# Editing a minibinder against a Bacillales phosphohydrolase

The target is a phosphohydrolase from Bacillales.

Target sequence: MTSLFIVPESKLSVDATHYVRELSTQTLFNHLMRTYAFGYMIAQKNDLNIDMELLYLGAIMHDLGLTEPFADRERTFEIEGGEAACHFLVQHGYPIEKAEIVQKAVELHATVEAEKNQPEIALVHLGVMVDAGFRVDLFPKDLVQQIIEDYPRLGINQKMIEHFTYQLQKKNDTKLIPIIEAAKHHSHFSE

Starting binder sequence: MNYRKVLLKEYIEVGKAFNKDSENAKKFFEIAKETSKNIDKMSDEEFYDAIEDLFELLILIRKE

Modelled complex:
């Protein structure tokens, strides 16, 4: 599946990948890469015309607000992560219009509301949901297995419960309640 | 219980925003209505199975 492993190779994308990798555990980084892979697969399956770099940047940066520099800020982790992503991208020469699209993908990644937006924003959310175990059966089993072999889960389900519980408690972000409950009771992946 | 209603409402509102009158849209709202009717009685497994069906149907509706 060579198309599933095409990572954008622009200087911006390489720099963003290094930035995210430095801030992320291997567990979290693998989740970000699988999110991209699943979003890409949904786009391919549905013949969607997308800017692959927008999808990639949205996917790998979507949990930036859970990383150490940003997790304790005042606003929800999605808002803080979106602002951090936009700031990084603009500082690295990405056009403001595109950086704002990535910001919105990050802000909306945890809610089905993302689907009201342009494909790249919707696909980040959809990739997140598939990696959380939603409708994994829509994809060939060997394809899913290859993605997980390339980017092992390393206990991501429990790690995300911990991150979300912290955010819920610290910020009273009640939209995380159903997400935490789903993660506790619903998984199609072995960890 | 309130988390189920919040999540279901989010799906319903996105489905309405697509404003489609297709077989997929009709099935989406049929499932949402049945889920709403049973929301206090269904198991967590039954609830999340319904949400997974709504998730797939939104993908199909969006591409229409």
């Amino acid at each position: 599946m060579t198309s599933l492993f095409i990572v954008p190779e622009s200087k911006l994308s390489v720099d963003a990948t290094h930035y995210v990798r430095e801030l992320s555990t291997q567990t979290l980084f693998n989740h970000l890469m699988r999110t991209y892979a699943f979003g890409y697969m949904i786009a391919q399956k549905n013949d969607l015309n997308i800017d692959m770099e927008l999808l990639y940047l949205g996917a790998i940066m979507h949990d930036l607000g859970l990383t150490e520099p940003f997790a304790d800020r005042e606003r929800t982790f999605e808002i803080e992560g979106g602002e951090a992503a936009c700031h990084f991208l603009v500082q690295h020469g990405y056009p403001i219009e595109k950086a704002e699209i990535v910001q919105k993908a990050v802000e909306l990644h945890a809610t089905v509301e993302a689907e009201k937006n342009q494909p790249e924003i919707a696909l980040v959310h959809l990739g997140v949901m598939v990696d959380a175990g939603f409708r994994v059966d829509l994809f060939p089993k060997d394809l899913v297995q290859q993605i997980i072999e390339d980017y092992p889960r390393l206990g991501i389900n429990q790690k995300m419960i911990e991150h979300f519980t912290y955010q819920l408690q610290k910020k009273n972000d009640t939209k995380l309640i159903p997400i935490i409950e789903a993660a506790k009771h619903h998984s199609h992946f072995s960890e | 219980m309130n988390y189920r209603k919040v999540l279901l409402k989010e799906y319903i509102e996105v489905g309405k925003a697509f404003n489609k009158d297709s077989e997929n849209a009709k099935k989406f709202f049929e499932i949402a209505k049945e889920t709403s009717k049973n929301i206090d009685k269904m198991s967590d497994e039954e609830f999340y199975d319904a949400i997974e069906d709504l998730f797939e149907l939104l993908i199909l509706i969006r591409k229409e």

All structures and binding effects here are predicted by computation rather than measured at the bench.

## 1. Y3L

Binder Tyr3, in helix 1, rests against target Ile177, Pro178 and Glu181. For the Y3L mutant, predicted affinity falls relative to the reference (the best design so far, here the starting binder). No reliable pose emerges. Leucine may be too small to cover the patch that the ring spans.

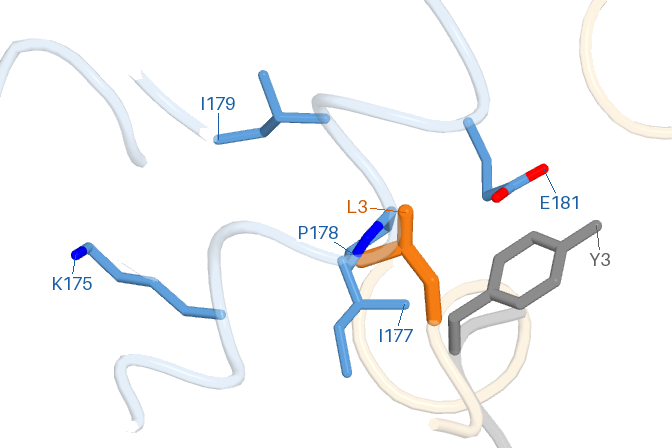
Y3L overlaid on the reference pose near target Ile177, Pro178 and Glu181, with the old side chain gray, the new one orange and target residues blue. In every panel, a dashed line is a polar contact in that particular model; a bond that most other predictions lack is treated as absent in the text.

## 2. I51N and D53H

In binder helix 3, Ile51 contacts target Phe134, and Asp53 forms a salt bridge with target Arg135. With I51N and D53H, modelled binding deteriorates sharply versus the reference. The mutant cannot be placed with confidence. Either a polar amide beside the phenyl ring or the loss of a negative charge could be responsible.

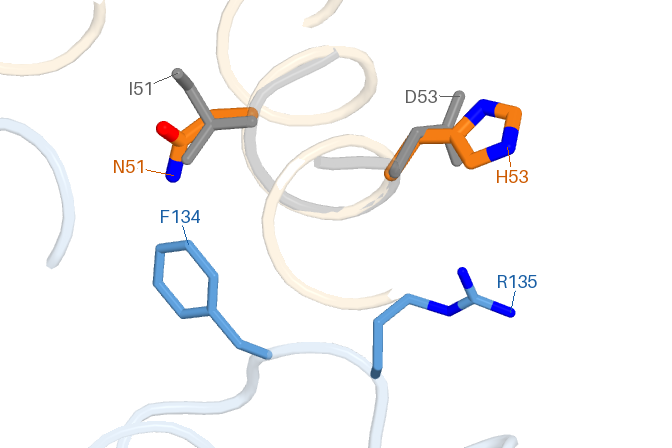
I51N and D53H overlaid on the reference pose, beside target Phe134 and Arg135.

## 3. Y11V and L58Y

Binder Tyr11, in helix 1, touches target Val112, while binder Leu58, in helix 3, lies against target Glu115. Calculations indicate that Y11V with L58Y strongly disfavors complex formation. The new contacts are uncertain. Valine may leave a gap, or tyrosine may crowd a space that suits leucine.

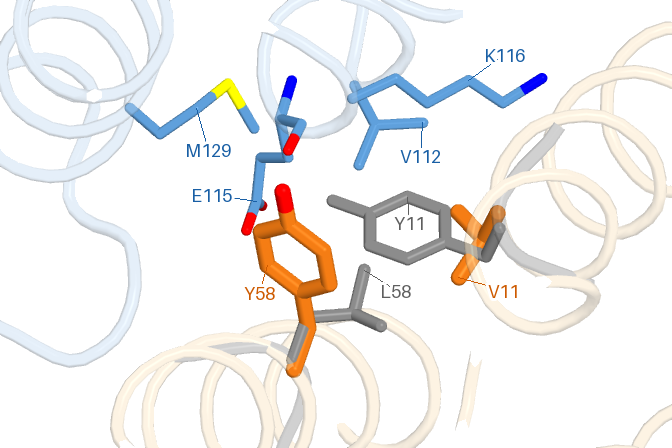
Y11V and L58Y overlaid on the reference pose, near target Val112, Glu115, Lys116 and Met129.

## 4. R4K and R62Y

Binder Arg4, in helix 1, has no steady target contact, whereas binder Arg62, in helix 3, hydrogen-bonds to the backbone of target Glu115 and Asn117. Carrying R4K and R62Y, the binder is predicted to be severely impaired in binding. No dependable pose results. Tyrosine cannot reproduce arginine's array of hydrogen-bond donors, a plausible cause, though neither edit is isolated.

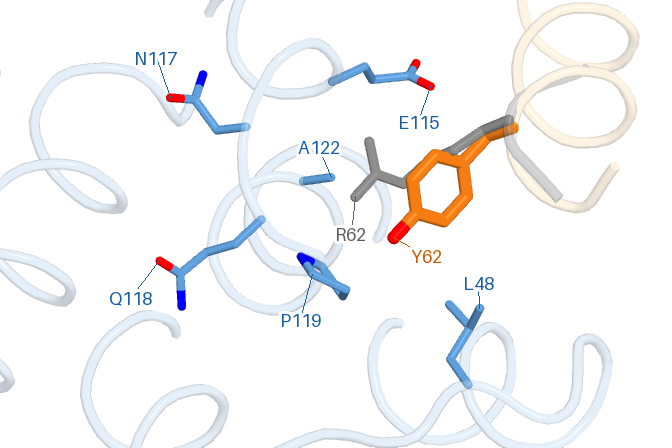
R62Y overlaid on the reference pose, near target Glu115 and Asn117.

## 5. L7M and Y48E

Binder Leu7, in helix 1, makes no consistent target contact. Binder Tyr48, in helix 3, hydrogen-bonds to the backbone of target Pro178 and leans on target Ala182 and His186. The L7M and Y48E mutant shows greatly reduced predicted binding. Its placement is unresolved. Trading a packed ring for a carboxylate is probably costly, although methionine may contribute.

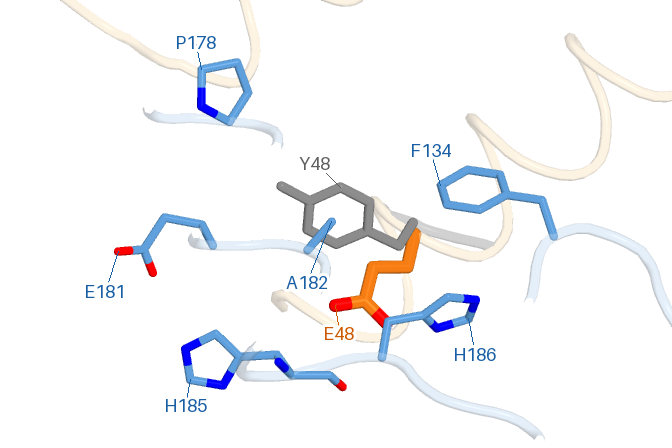
Y48E overlaid on the reference pose, among target Pro178, Glu181, Ala182 and His186.

## 6. F18L

Binder Phe18, in helix 1, sits against target Glu115. Modelled against the target, F18L gives a large loss in affinity. There is no trustworthy pose, and the old contact hardly explains so large an effect. The ring may also help hold the binder's helices in position.

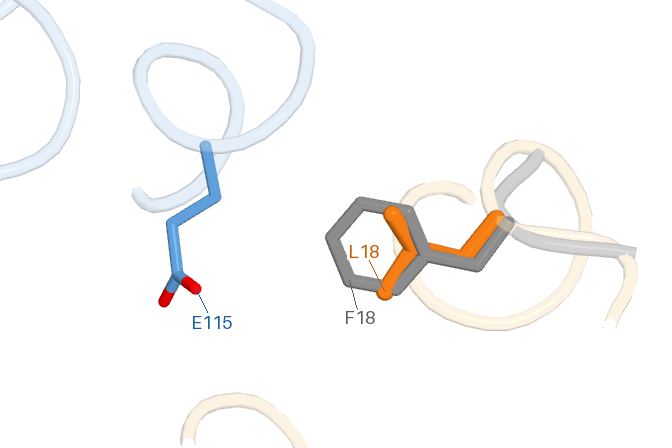
F18L overlaid on the reference pose, beside target Glu115.

## 7. E10K

Binder Glu10, in helix 1, only grazes target Thr111 and Val112. For the E10K mutant, predicted affinity rises greatly, and it becomes the reference. Binder Lys10 brushes the same residues and also target Glu113. Such light contacts explain little, but a positive charge probably suits the neighborhood of target Glu113 and Glu115 better than a negative one.

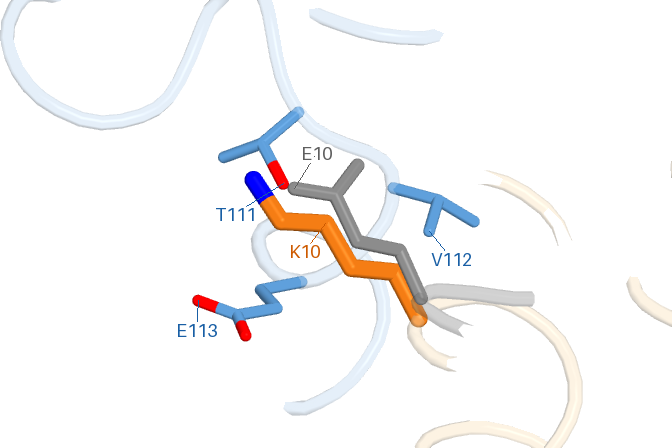
E10K beside target Thr111, Val112 and Glu113.

## 8. Y48I and R62S

In the reference, binder Tyr48 contacts target Ala182 and His186, and binder Arg62 bonds to the backbone of target Glu115 and Asn117. With Y48I and R62S, computed binding deteriorates steeply. The pose is uncertain. Isoleucine lacks the ring's broad face and serine lacks arginine's reach, so both sites may suffer.

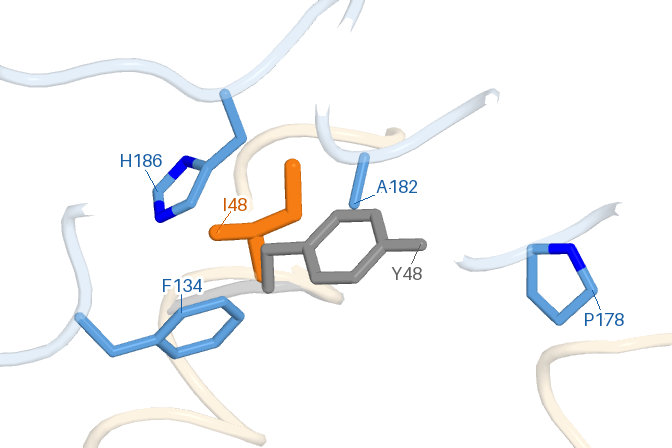
Y48I overlaid on the reference pose, near target Phe134, Pro178, Ala182 and His186.

## 9. E56W

Binder Glu56, in helix 3, lies against target Arg135 and Leu138, forming a salt bridge with the arginine. Calculations indicate that E56W is roughly neutral toward complex formation, so the reference stands.

Binder Trp56 loses the salt bridge but touches both residues and reaches target Lys45. Binder Ile51 gains contact with target Phe134, and binder Glu52 gains a hydrogen bond to the backbone of target Arg135. These additions may offset the lost charge pair.

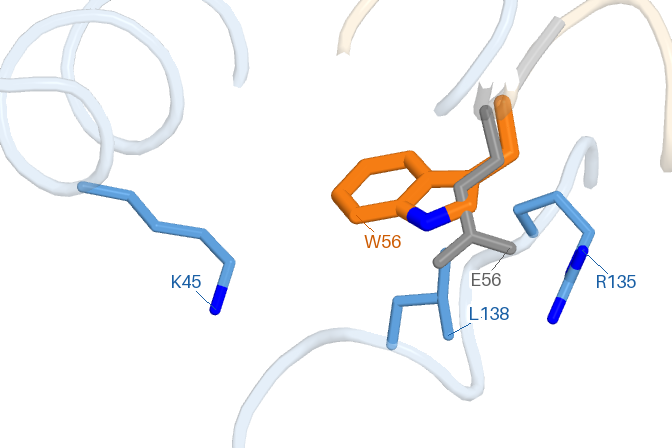
E56W with target Lys45, Arg135 and Leu138.

## 10. R62L

This edit changes only binder Arg62, the hydrogen-bond donor to the backbone of target Glu115 and Asn117. Carrying R62L, the binder is impaired in predicted binding.

Binder Leu62 settles against target Leu48 and Ala122, and the pose shifts. Binder Phe18 picks up target Gln118, Pro119 and Ala122, but binder Tyr11 and Val14 leave target Val112, and Val14 also leaves target Lys116. The arginine's bonds probably hold the binder in register in a way that nonpolar packing does not.

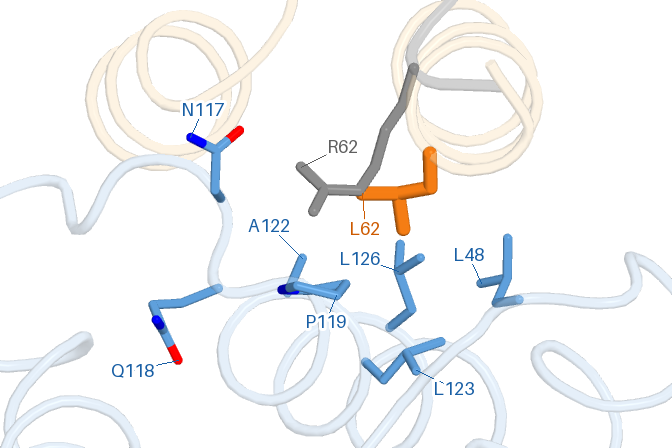
R62L near target Leu48, Asn117 and Ala122.

## 11. L58F and K63I

In binder helix 3, Leu58 touches target Glu115 and Lys63 touches target Asn46. The L58F and K63I mutant shows much weaker modelled binding. Its contacts cannot be assigned reliably. Phenylalanine may be too bulky, or isoleucine may be a poor neighbor for the polar asparagine.

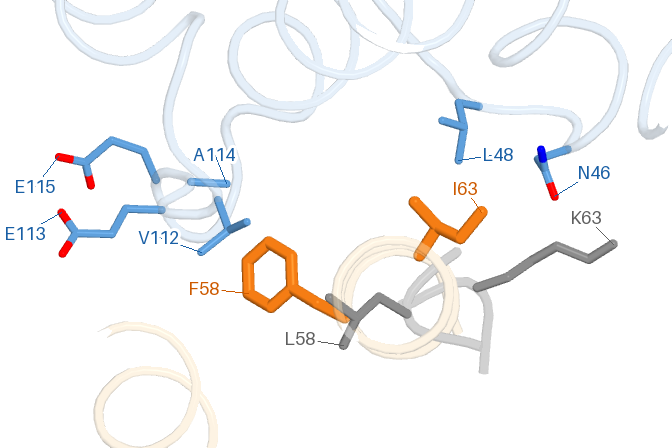
L58F and K63I near target Asn46, Val112 and Glu115.

## 12. D44P and E52D

Binder Asp44, in helix 3, has no steady target partner. Binder Glu52 contacts target Phe134, Arg135 and His186, hydrogen-bonds to target His186 and His188, and lies near the like-charged target Asp137. Modelled against the target, D44P with E52D gives a large gain in affinity, and both edits are carried forward.

Binder Pro44 now rests on target Glu181 and His185. Binder Asp52 stays against target Phe134 and Arg135 and bonds to the latter's backbone. Binder Tyr3 reaches target Thr174, while target Glu181 gains a salt bridge with binder Arg4 and a hydrogen bond with binder Tyr48. Proline removes a negative charge near target Glu181, and the shorter aspartate may ease repulsion from target Asp137. Either could drive the gain.

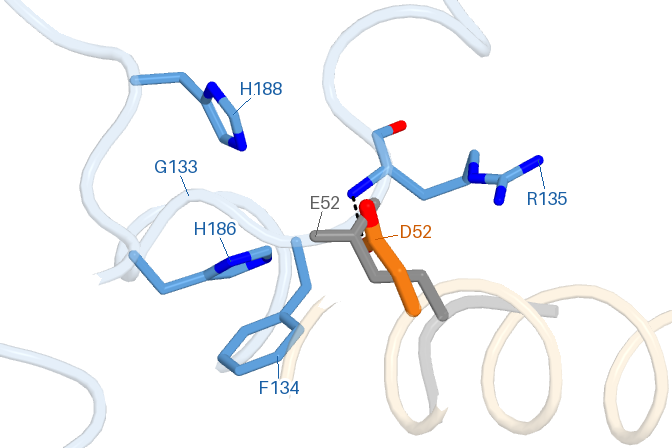
E52D among target Phe134, Arg135, His186 and His188.

## 13. L7Y and Y48F

Binder Leu7 just brushes target Pro178. Binder Tyr48 nestles among target Phe134, Pro178, Glu181, Ala182 and His186, hydrogen-bonding to that glutamate and the proline's backbone. For the L7Y and Y48F mutant, predicted affinity rises, making it the reference.

Binder Tyr7 packs against target Pro178, and binder Phe48 keeps the old ring's neighbors without its hydrogen bonds. Binder Val14 loses contact with target Glu113. The hydroxyl at position 48 appears dispensable and the new ring at 7 may add useful surface, but the credit cannot be divided.

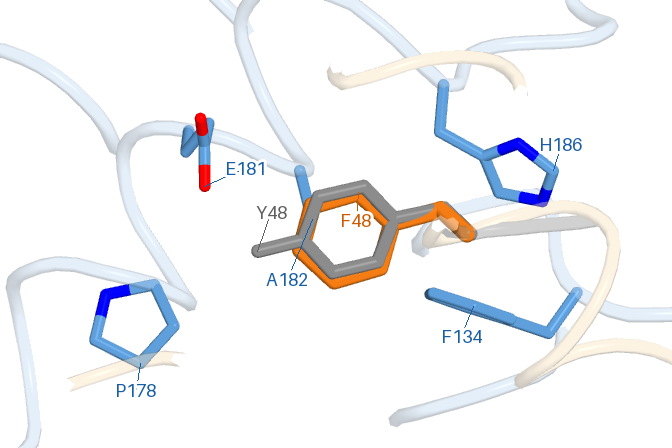
Y48F among target Phe134, Pro178, Glu181, Ala182 and His186.

## 14. L58I and R62A

Binder Leu58 rests on target Glu115, and binder Arg62 bonds to the backbone of target Glu115 and Asn117. With L58I and R62A, predicted binding deteriorates sharply versus the reference. No firm pose is found. Alanine cannot make those hydrogen bonds, and isoleucine's branching near the backbone may add a packing penalty.

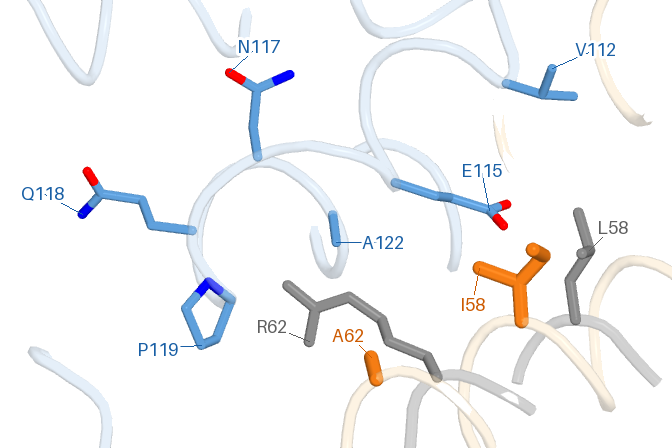
L58I and R62A near target Val112, Glu115 and Asn117.

## 15. K10H and P44E

Binder Lys10 lightly touches target Thr111, Val112, Glu113 and Lys175, while binder Pro44 contacts target Glu181 and His185. Calculations indicate that K10H with P44E strongly disfavors complex formation. The geometry is uncertain. Histidine is mostly uncharged and glutamate is negative, so each edit may worsen the charge match with a nearby target glutamate.

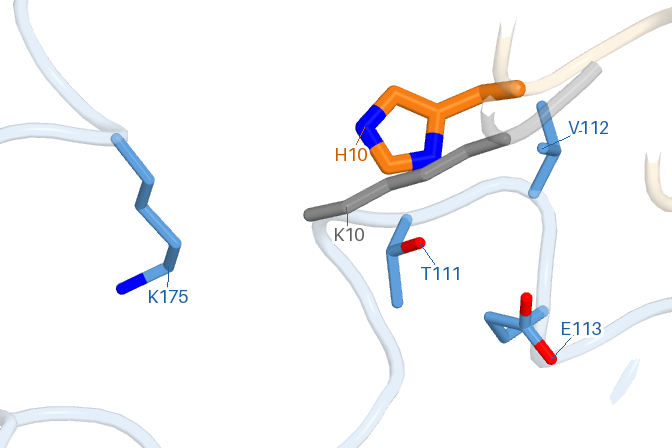
K10H beside target Thr111, Val112, Glu113 and Lys175.

## 16. Y7I

Binder Tyr7 lies against target Pro178. Carrying Y7I, the binder is expected to be greatly impaired in binding. It has no reliable pose. Aromatic rings pack well on proline, and that interaction is presumably lost. Earlier references manage with leucine here, so isoleucine's shape or lower helix preference may also matter.

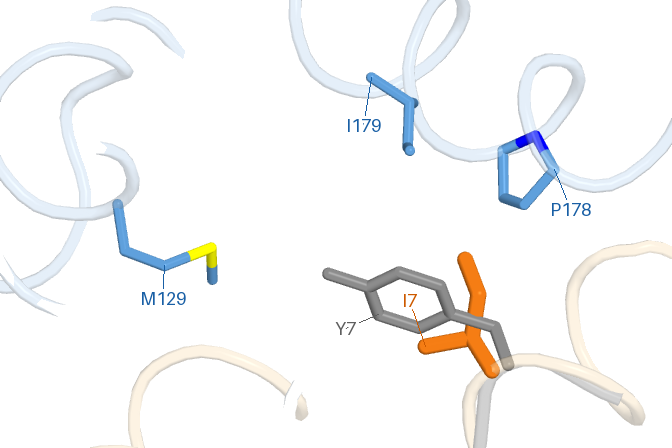
Y7I overlaid on the reference pose, near target Met129, Pro178 and Ile179.

## 17. L58H and I59R

In binder helix 3, Leu58 meets target Glu115 and Ile59 meets target Leu126. The L58H and I59R mutant shows far weaker computed binding. Its contacts are unresolved, but burying polar or charged groups in place of these nonpolar ones is probably unfavorable.

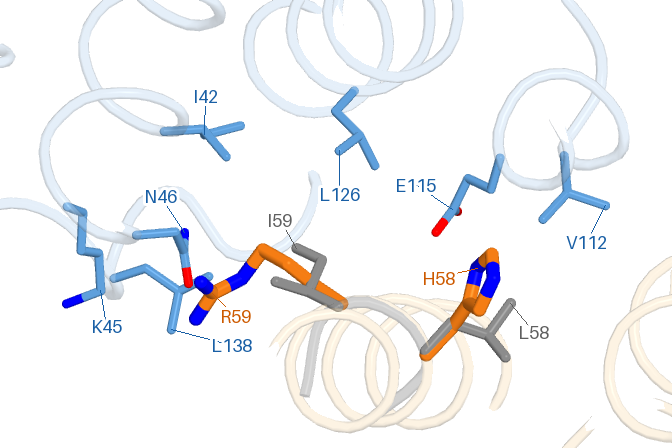
L58H and I59R overlaid on the reference pose, near target Lys45, Glu115, Leu126 and Leu138.

## 18. P44E

Binder Pro44, which rests on target Glu181 and His185, is now edited alone. Modelled against the target, P44E gives a loss in affinity, and the reference stands.

Binder Glu44 still touches target His185 but puts a like charge beside target Glu181. Binder Arg4 loses its salt bridge to that glutamate, and binder Tyr3 trades target Thr174 for target Glu181. Repulsion is the likely cause. The loss is milder than in mutant 15, suggesting that K10H has a cost of its own.

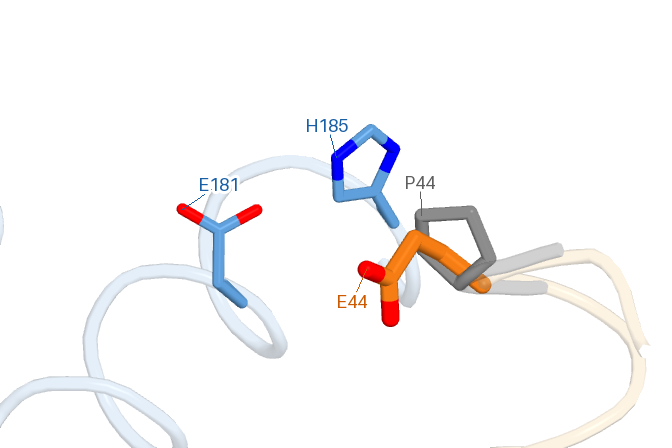
P44E beside target Glu181 and His185.

## The resulting design

The best design overall is mutant 13, which carries L7Y, E10K, D44P, Y48F and E52D. It has a confidently modelled interface and is predicted to bind far better than the starting binder.

Final binder sequence: MNYRKVYLKKYIEVGKAFNKDSENAKKFFEIAKETSKNIDKMSPEEFFDAIDDLFELLILIRKE

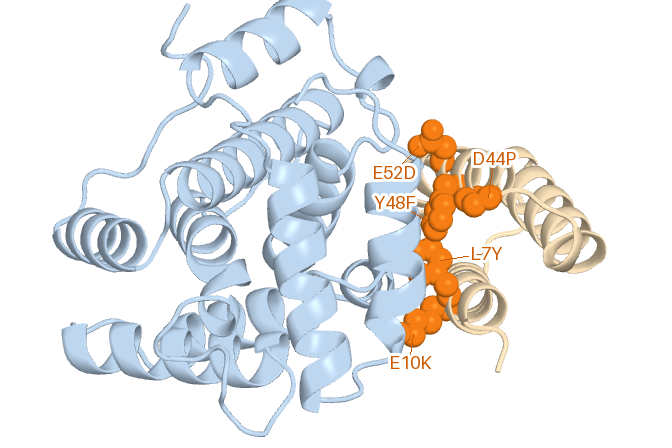
The final complex, with the target pale blue, the binder pale orange and side chains that differ from the start as orange spheres.

## What this target wants from a binder

The predictions favor a nonpolar face on binder helix 3. Binder Phe48 sits among target Phe134, Pro178 and Ala182, binder Ile51 meets target Phe134, and binder Leu58 and Ile59 meet target Glu115 and Leu126. Binder Phe55, never edited, covers the patch around target Leu126, Met129 and Val130. On helix 1, they favor aromatic rings at binder positions 3 and 7, against target Pro178, and at 18, against target Glu115.

Among polar side chains, they favor arginine at binder position 62 to grip the target backbone, and lysine at 10 near target Glu113. Proline at binder position 44 and aspartate at 52 are favored as a pair, while position 56 accepts glutamate or tryptophan.

They disfavor acidic side chains at binder positions 10 and 44, aliphatic replacements for the helix 1 rings, and loss of binder Arg62. Mutants that remove the ring at 11 or 48, make 51 or 59 polar, or replace binder Leu58 also fare poorly, though each of those edits appears only alongside another.